# Variants of an antibody Fv against a haloacid dehalogenase

The starting design is an antibody Fv modelled against a haloacid dehalogenase from Pseudomonadota, with its heavy chain forming most of the interface.

Target: MLDIYYADFDTTVIPSDPGCLELAGSIDLDAHRSLAALFDKARQAGADLRYFDDTLLEPEQVVILLNILMTNEYVLEGNEHALAAFNSMRDLLERAAKRGVGLVAFAD

Starting design: VH: QVQLQESGPGLVKPSQTLSLTCSFSGFSISTSRYRNGWIRQPSGKGLEWLAYIRAHGTTYYNPSLKSRLTISKDTSKNQVSLKITSVTAADTAVYFCARRFKFRVDYWGQGTLVTVSS VL: DIQMTQSTSSLSASVGDRVTITCRASQRIENDLAWYQQKPGKAVKLLIYYANKLESGVPSRFSGSGSGTDYTLTISSLQQEDFATYFCQQNGDSPYTFGQGTKLEIK

Backbone model:
């Protein structure tokens, strides 16, 4: 499970523990794999959200990942599992982008 | 140093509820990076993962047993508990408490035997 | 569910031998595989995680390798204290399943 938290003003490096950070959402391995094509595009664009490593996405990288998802949804056409994962991920990213914050993801 | 200690009833009658408690020392179960939980081993058999719980209350259950399992925590006592309802002879096993960190079980208890018998 | 298969249930070897124990996953996994040592009446010990990373405090004679569906635990020079049962486990996808175990018997 990848657990994803809103980075607050004081979150400038990946902390060892989520502490008091607010949980934004979680994705499992199947969900992360189903979006591999989109995550690969986002990594090439500078927003790398990995399943097996901890990640800090700056607010600008959150916007990059969100834009990749929104402009490439057609890649998932006909794949209901991938579209469900896509919608969950998009909702999480939209909330973070609206707040103007980054995200911290903890692998497992 | 991290230690995990199981406490259980030893003997439980069929159809009753099996209750187990794990006491943790050397770290706090309020640490959100860990999943604390239970693995069992029937005599001469393989290991079977049962459940984990995180500090923020998220629970994870083996789907094959989910309808009979309840995992809970008591942060003030630094304890994690498991209940298994409607037990049968198939639930006779050594029960281990376990700490999961970054895709591995890094600490195990010594195990406690629970026998389900009339 | 991902099934983990250890095809050898029991293995006999002598002190000083190189021993290899195998584990096969029913489908491809992302090297989120661990190896454990179980001795009677003792807490289970983690040996290897991420398929090939040695846990702190574990002797360097233990090593792990493999990828995809096929994984191995190697003991380069078997010691008396290595008499135990060894289990693999995949930890990436629920339910987190174990191999059936390989009992290592020392002649």
């Amino acid at each position: 499970m990848l657990d994803i938290y809103y980075a607050d003003f004081d979150t400038t490096v990946i902390p060892s523990d989520p502490g008091c950070l607010e949980l934004a959402g979680s994705i499992d391995l199947d969900a992360h794999r189903s979006l591999a094509a989109l995550f690969d595009k986002a990594r090439q664009a500078g927003a790398d959200l990995r399943y097996f490593d901890d990640t800090l996405l700056e607010p600008e990288q959150v916007v990059i990942l969100l834009n990749i998802l929104m402009t490439n949804e057609y890649v998932l056409e006909g794949n209901e599992h991938a579209l469900a994962a896509f919608n969950s991920m998009r909702d999480l990213l939209e909330r973070a982008a609206k707040r103007g914050v980054g995200l911290v993801a903890f692998a497992d | 140093q991290v230690q995990l200690q199981e406490s259980g009833p030893g003997l439980v009658k069929p159809s009753q509820t099996l209750s187990l408690t794990c006491s943790f020392s050397g770290f706090s179960i309020s640490t959100s990076r860990y999943r604390n939980g239970w693995i069992r081993q029937p005599s001469g058999k393989g290991l079977e993962w049962l459940a984990y719980i995180r500090a923020h209350g998220t629970t994870y259950y083996n789907p094959s047993l989910k309808s009979r399992l309840t995992i809970s925590k008591d942060t003030s006592k630094n304890q994690v508990s498991l209940k298994i309802t409607s037990v049968t002879a198939a639930d006779t096993a050594v029960y281990f408490c376990a700490r999961r960190f970054k895709f591995r079980v890094d600490y195990w208890g010594q195990g406690t035997l629970v026998t389900v018998s009339s | 569910d991902i099934q983990m298969t250890q095809s050898t249930s029991s293995l006999s070897a002598s002190v000083g031998d190189r021993v290899t124990i195998t584990c096969r996953a029913s489908q491809r996994i992302e090297n989120d595989l661990a190896w454990y040592q179980q001795k009677p009446g003792k807490a289970v010990k983690l040996l290897i995680y991420y398929a090939n990373k040695l846990e702190s405090g574990v002797p360097s004679r233990f090593s792990g390798s493999g990828s995809g569906t096929d994984y191995t635990l190697t003991i380069s020079s078997l010691q008396q204290e290595d008499f135990a049962t060894y289990f693999c486990q995949q930890n990436g996808d629920s339910p987190y399943t174990f191999g059936q175990g390989t009992k290592l018997e020392i002649k």

All structures and binding effects described here are predicted by computation, not measured. Numbering is sequential along each chain and follows no antibody scheme.

The site is rich in aspartate. Heavy Arg33 forms a salt bridge with target Asp54, heavy Arg54 with target Asp3, and heavy Arg35 and Arg100 with target Asp108. Heavy Phe103 rests against target Tyr51, Phe52, Ala107 and Asp108. Light Glu30 and Asp32 also meet target Phe52, while light Asp93 lies near target Asp30.

## Design 1: heavy p.Ser32Gly

In terms of binding the target, heavy p.Ser32Gly presumably leaves the Fv on par with the starting design. In CDR-H1, serine hydrogen-bonds to target Asp17 and rests on Pro18, whereas glycine only grazes them. These contacts appear dispensable, but the mutation is not kept.

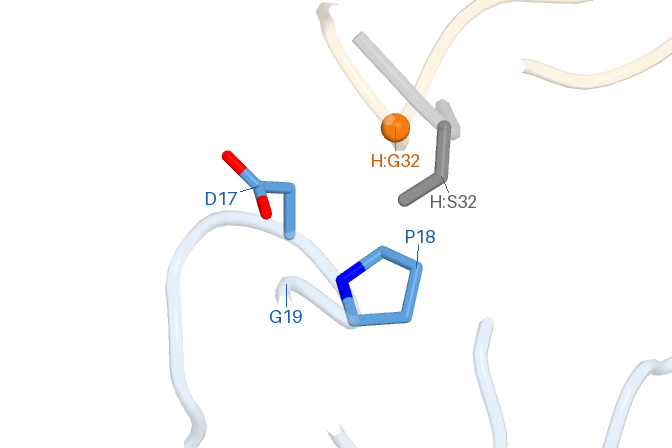
Heavy p.Ser32Gly, with the old side chain in gray, the new residue in orange, and target Asp17, Pro18 and Gly19 in blue. Throughout, dashed lines are the polar contacts of just the one model drawn; the discussion ignores those that don't recur across predictions.

## Design 2: light p.Gly92Tyr + p.Asp93Ser

In predicted binding, light p.Gly92Tyr + p.Asp93Ser is a large step backward from the starting design. Before mutation, these CDR-L3 residues lie near target Leu29, Asp30 and Tyr51. The variant cannot be placed reliably, so contacts do not explain the loss.

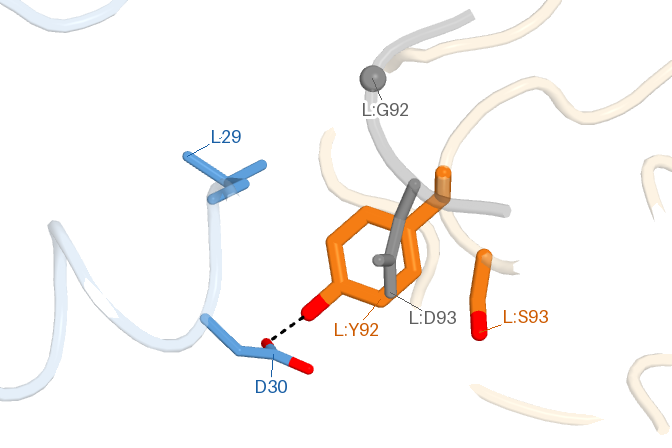
Light p.Gly92Tyr + p.Asp93Ser with target Leu29 and Asp30.

## Design 3: heavy p.Phe103Lys + light p.Gly92Val

Computed binding by the heavy p.Phe103Lys + light p.Gly92Val variant trails that of the starting design. A charge replaces the CDR-H3 ring beside target Phe52, and valine adds bulk near target Leu29. Either could be responsible, and the binding geometry is uncertain.

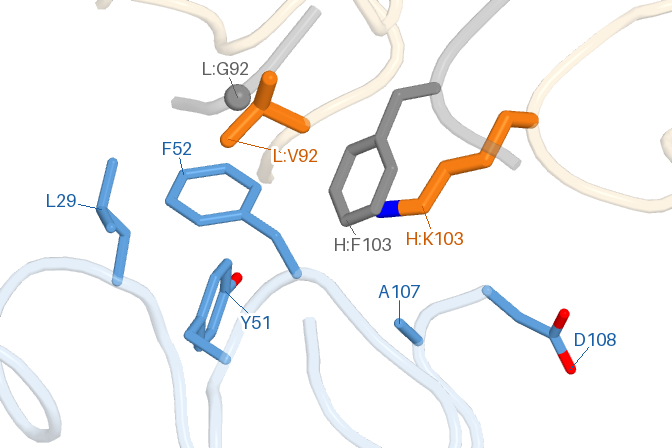
Heavy p.Phe103Lys + light p.Gly92Val with target Leu29, Tyr51, Phe52, Ala107 and Asp108.

## Design 4: heavy p.Phe103Leu + light p.Glu30Gln

Heavy p.Phe103Leu + light p.Glu30Gln is predicted to make the binder far inferior to the starting design. Leucine lacks the flat ring that meets target Phe52, and glutamine cannot reproduce the glutamate's salt bridge to target Arg33. Without a dependable model, both explanations remain conjecture.

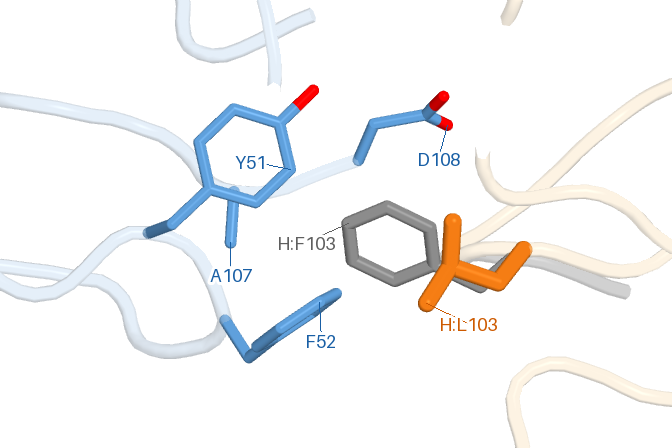
Heavy p.Phe103Leu with target Tyr51, Phe52, Ala107 and Asp108.

## Design 5: heavy p.Lys102Tyr

For modelled binding, heavy p.Lys102Tyr is a major setback from the starting design. This CDR-H3 lysine only skims target Asp54, Ala107 and Asp108, but its charge may suit the acidic surroundings. The variant's placement is too uncertain to check this.

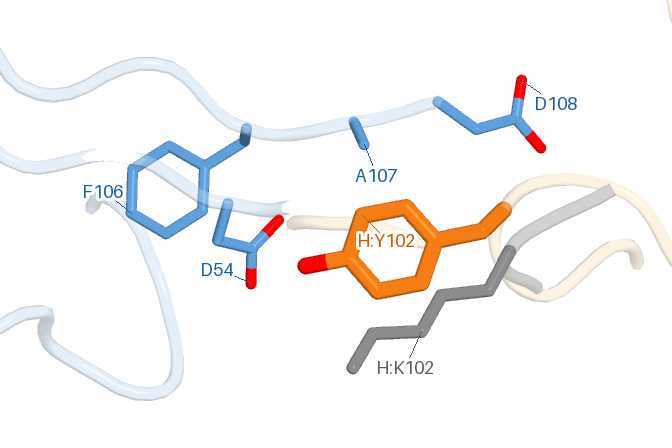
Heavy p.Lys102Tyr laid onto the starting design's pose, with target Asp54, Phe106, Ala107 and Asp108.

## Design 6: light p.Asp93Met

Predicted binding by the light p.Asp93Met variant resembles that of the starting design, which remains the best design so far. Methionine removes a negative charge near target Asp30 but only brushes Leu29, Asp30 and Arg33. Relieving that repulsion seems insufficient by itself.

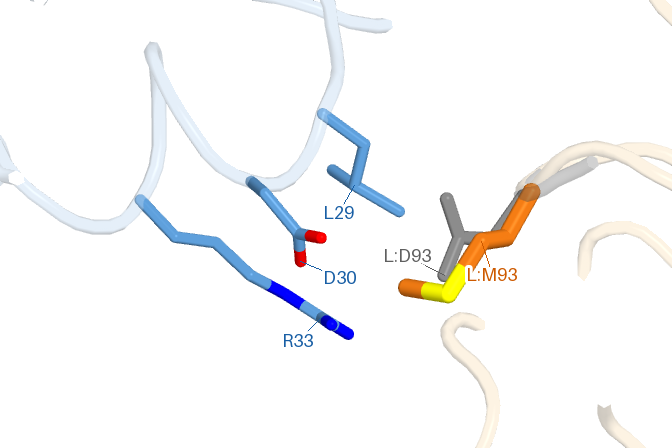
Light p.Asp93Met with target Leu29, Asp30 and Arg33.

## Design 7: heavy p.Ser32Gly + light p.Asp32Ile

Heavy p.Ser32Gly + light p.Asp32Ile is expected to make the binder superior to the starting design, and both mutations are carried forward. Glycine keeps a backbone hydrogen bond to target Asp17. In CDR-L1, isoleucine meets target Phe52 as aspartate does, but offers the ring a nonpolar surface. Since the glycine alone is neutral in design 1, isoleucine probably supplies the gain, perhaps in concert with it.

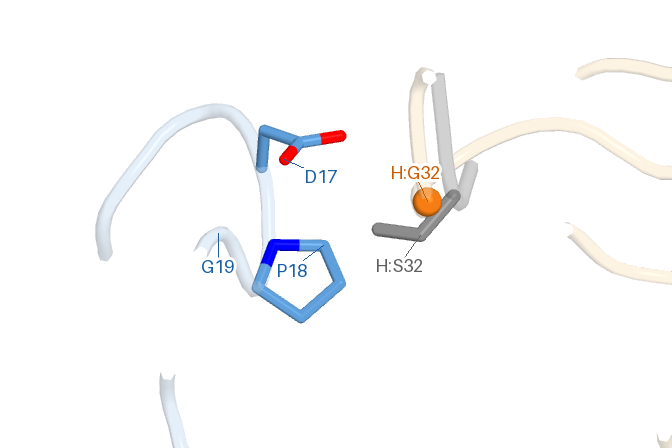
Heavy p.Ser32Gly with target Asp17, Pro18 and Gly19.

## Design 8: light p.Gly92Tyr

In computed binding, light p.Gly92Tyr is an improvement over design 7 and is retained. Where glycine makes little contact, tyrosine lies against target Leu29 and Phe52 and hydrogen-bonds to target Arg33, apparently filling unused space. The contrast with design 2 may reflect the serine at light position 93 there, or the mutations adopted since.

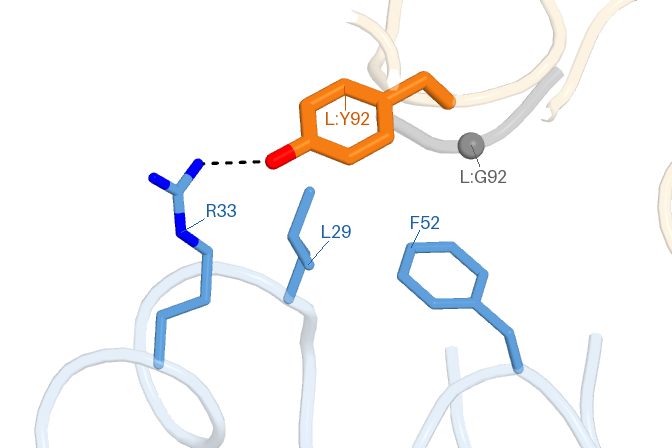
Light p.Gly92Tyr with target Leu29, Arg33 and Phe52.

## Design 9: heavy p.Lys102His

Modelled binding by the heavy p.Lys102His variant falls behind that of design 8. In that design, lysine forms a salt bridge with target Asp54 and a backbone hydrogen bond to Asp108. The shorter, mostly uncharged histidine trades these for contact with target Ala107, apparently a poor exchange.

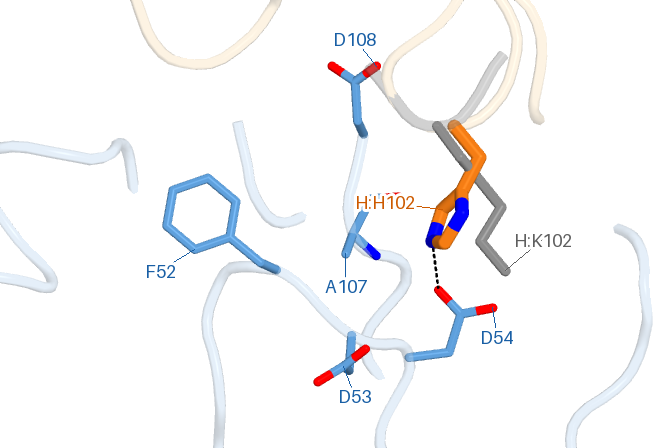
Heavy p.Lys102His with target Phe52, Asp53, Asp54, Ala107 and Asp108.

## Design 10: heavy p.Arg33Lys + light p.Asp93Phe

Heavy p.Arg33Lys + light p.Asp93Phe leaves predicted binding on par with design 8, which stays the best design so far. Lysine holds target Asp17 but loses arginine's contacts with Pro18, Asp54, Phe106 and Ala107. Phenylalanine rests on target Leu29 and Asp30 without charge repulsion, and the heavy chain gains hydrogen bonds to target Met1, Asp3 and Tyr5. Gains and losses may cancel.

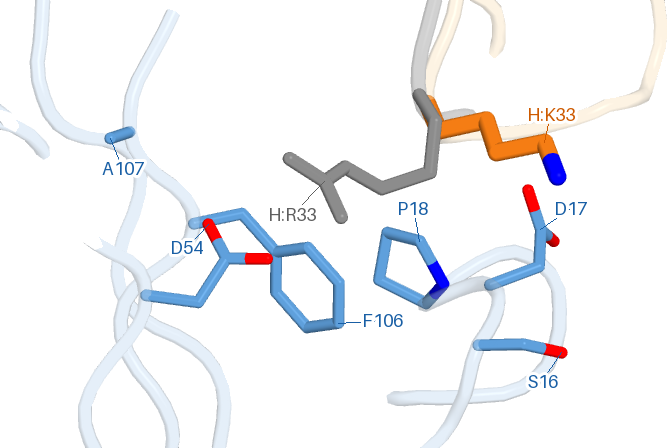
Heavy p.Arg33Lys with target Ser16, Asp17, Pro18, Asp54, Phe106 and Ala107.

## Design 11: heavy p.Arg33Gln + p.Arg35Lys

In expected binding, heavy p.Arg33Gln + p.Arg35Lys is neither a gain nor a loss relative to design 8, and is not adopted. Glutamine gives up the salt bridge to target Asp54, but stays against Asp17 and Phe106 and hydrogen-bonds to the Ser16 backbone. Lysine preserves the charge pairing with target Asp108.

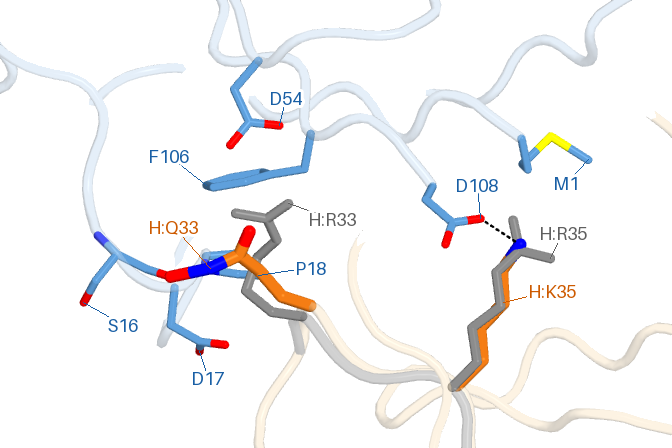
Heavy p.Arg33Gln + p.Arg35Lys with target residues including Ser16, Asp17, Asp54, Phe106 and Asp108.

## Design 12: heavy p.Arg35Met

Predicted binding by the heavy p.Arg35Met variant surpasses that of design 8, making it the best design so far. Methionine scarcely reaches target Asp108, so arginine's salt bridge disappears, as does that between heavy Lys102 and target Asp54. Heavy His56 gains contact with target Leu23. These changes do not readily explain the gain. With heavy Arg100 already paired to target Asp108, another charge may cost more to desolvate than it returns.

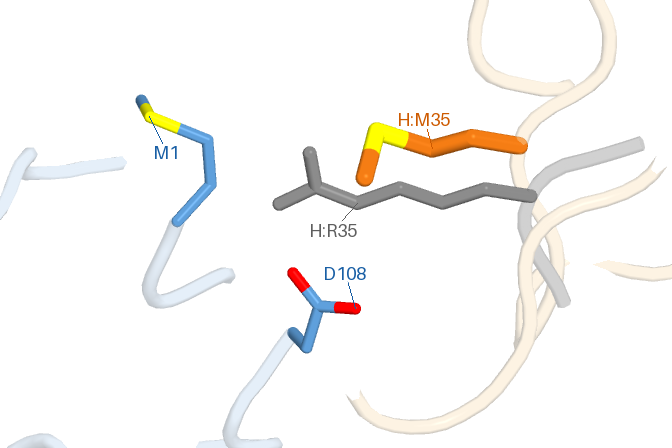
Heavy p.Arg35Met with target Met1 and Asp108.

## Design 13: heavy p.Tyr60Met + p.Arg100Tyr

Heavy p.Tyr60Met + p.Arg100Tyr is computed to make the binder inferior to design 12. Methionine loses the CDR-H2 contact with target Met1, and the new tyrosine touches target Asp108 without balancing its charge. Heavy Arg33 takes up a salt bridge to that aspartate, while heavy Phe103 loses its backbone hydrogen bond to it. The mutations' effects cannot be separated.

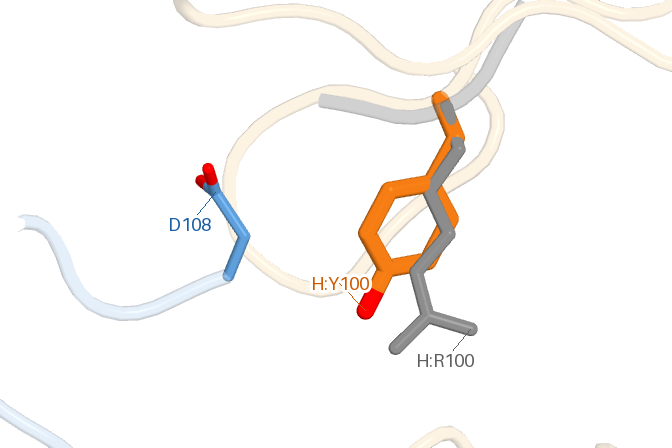
Heavy p.Arg100Tyr with target Asp108.

## Design 14: heavy p.Met35Arg + light p.Asp93Ile

In modelled binding, heavy p.Met35Arg + light p.Asp93Ile is a step backward from design 12. Arginine regains its salt bridge to target Asp108, while isoleucine loses the aspartate's contact with target Leu29. The result fits a preference for methionine at heavy position 35, although isoleucine may contribute.

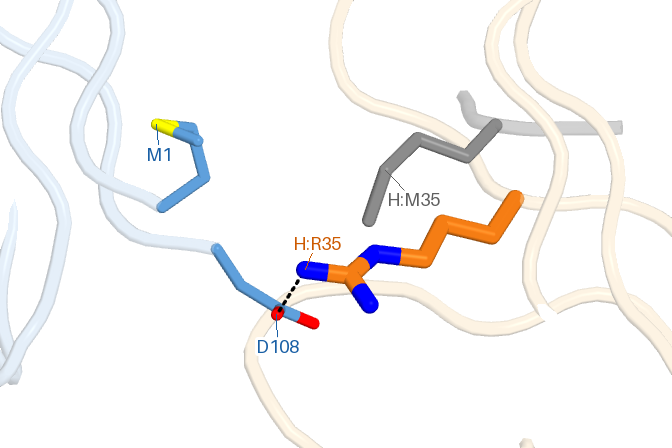
Heavy p.Met35Arg with target Met1 and Asp108.

## Design 15: heavy p.Phe103Tyr

Computed binding by the heavy p.Phe103Tyr variant is similar to that of design 12, so phenylalanine stays. The ring keeps its contacts with target Phe52, Ala107 and Asp108. The hydroxyl adds a hydrogen bond to the target Tyr51 backbone, perhaps merely replacing one to water.

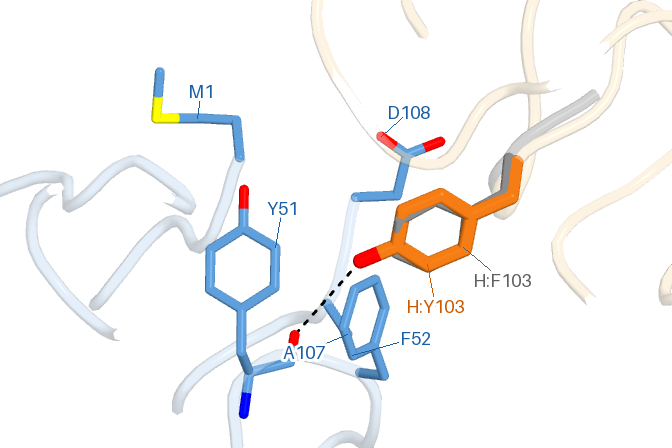
Heavy p.Phe103Tyr with target Met1, Tyr51, Phe52, Ala107 and Asp108.

## Design 16: heavy p.Arg33Lys

Heavy p.Arg33Lys is predicted to leave binding level with design 12 and is not kept. Lysine retains target Asp17 but gives up Pro18, Asp54, Phe106, Ala107 and Asp108. Heavy Lys102 now engages target Asp54 and the Ala107 backbone, which may compensate.

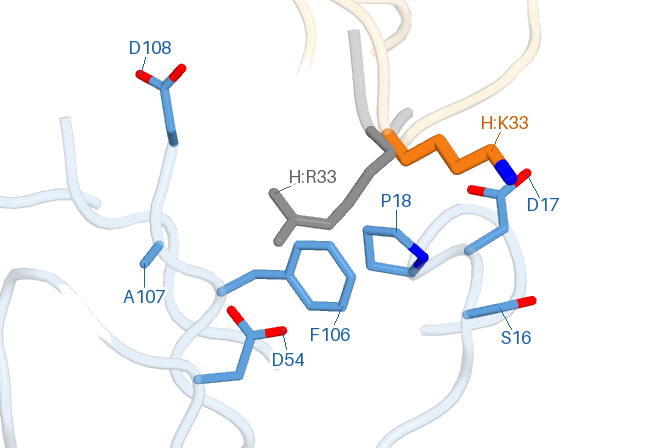
Heavy p.Arg33Lys with target residues including Asp17, Pro18, Asp54, Phe106, Ala107 and Asp108.

## Design 17: heavy p.Phe103Trp

In expected binding, heavy p.Phe103Trp is a step down from design 12. Tryptophan meets target Phe52, Ala107 and Asp108 just as phenylalanine does, so the contacts leave the loss unexplained. The larger ring may fit less comfortably.

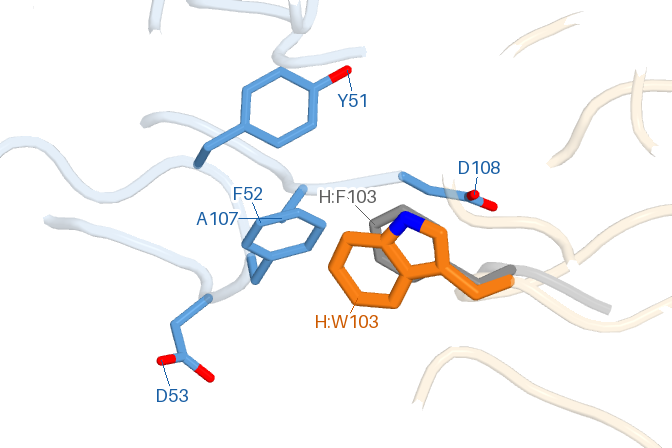
Heavy p.Phe103Trp with target Tyr51, Phe52, Asp53, Ala107 and Asp108.

## The final design and the target's preferences

Design 12 is the best overall, combining heavy p.Ser32Gly + p.Arg35Met with light p.Asp32Ile + p.Gly92Tyr. Its predicted binding is far better than that of the starting design, and its interface is modelled with moderate confidence.

Final design: VH: QVQLQESGPGLVKPSQTLSLTCSFSGFSISTGRYMNGWIRQPSGKGLEWLAYIRAHGTTYYNPSLKSRLTISKDTSKNQVSLKITSVTAADTAVYFCARRFKFRVDYWGQGTLVTVSS VL: DIQMTQSTSSLSASVGDRVTITCRASQRIENILAWYQQKPGKAVKLLIYYANKLESGVPSRFSGSGSGTDYTLTISSLQQEDFATYFCQQNYDSPYTFGQGTKLEIK

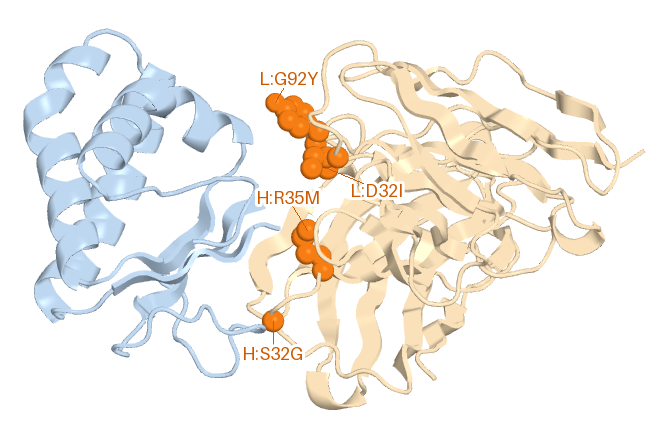
The final complex, with the target in pale blue, the binder in pale orange, and side chains that differ from the start as orange spheres.

The predictions favor nonpolar and aromatic cover for target Phe52 and Leu29: light Ile32, light Tyr92 in this background, and phenylalanine or tyrosine at heavy position 103. Tryptophan there fares worse, as do paired mutations that include leucine or lysine.

Around target Asp3, Asp54 and Asp108, they favor selectively placed positive charge. Heavy Lys102 outperforms histidine and tyrosine, and the best design keeps heavy Arg54, Tyr60 and Arg100, though none of these three is tested alone. Heavy position 35 does better with methionine than with arginine, despite the lost salt bridge. Heavy Arg33 reaches widely, yet tolerates lysine and, in combination, glutamine.

No design that replaces light Asp93 shows a predicted benefit. On this target, the predictions favor covering the hydrophobic patch and keeping the CDR-H3 charges over forming every available salt bridge or removing every like charge.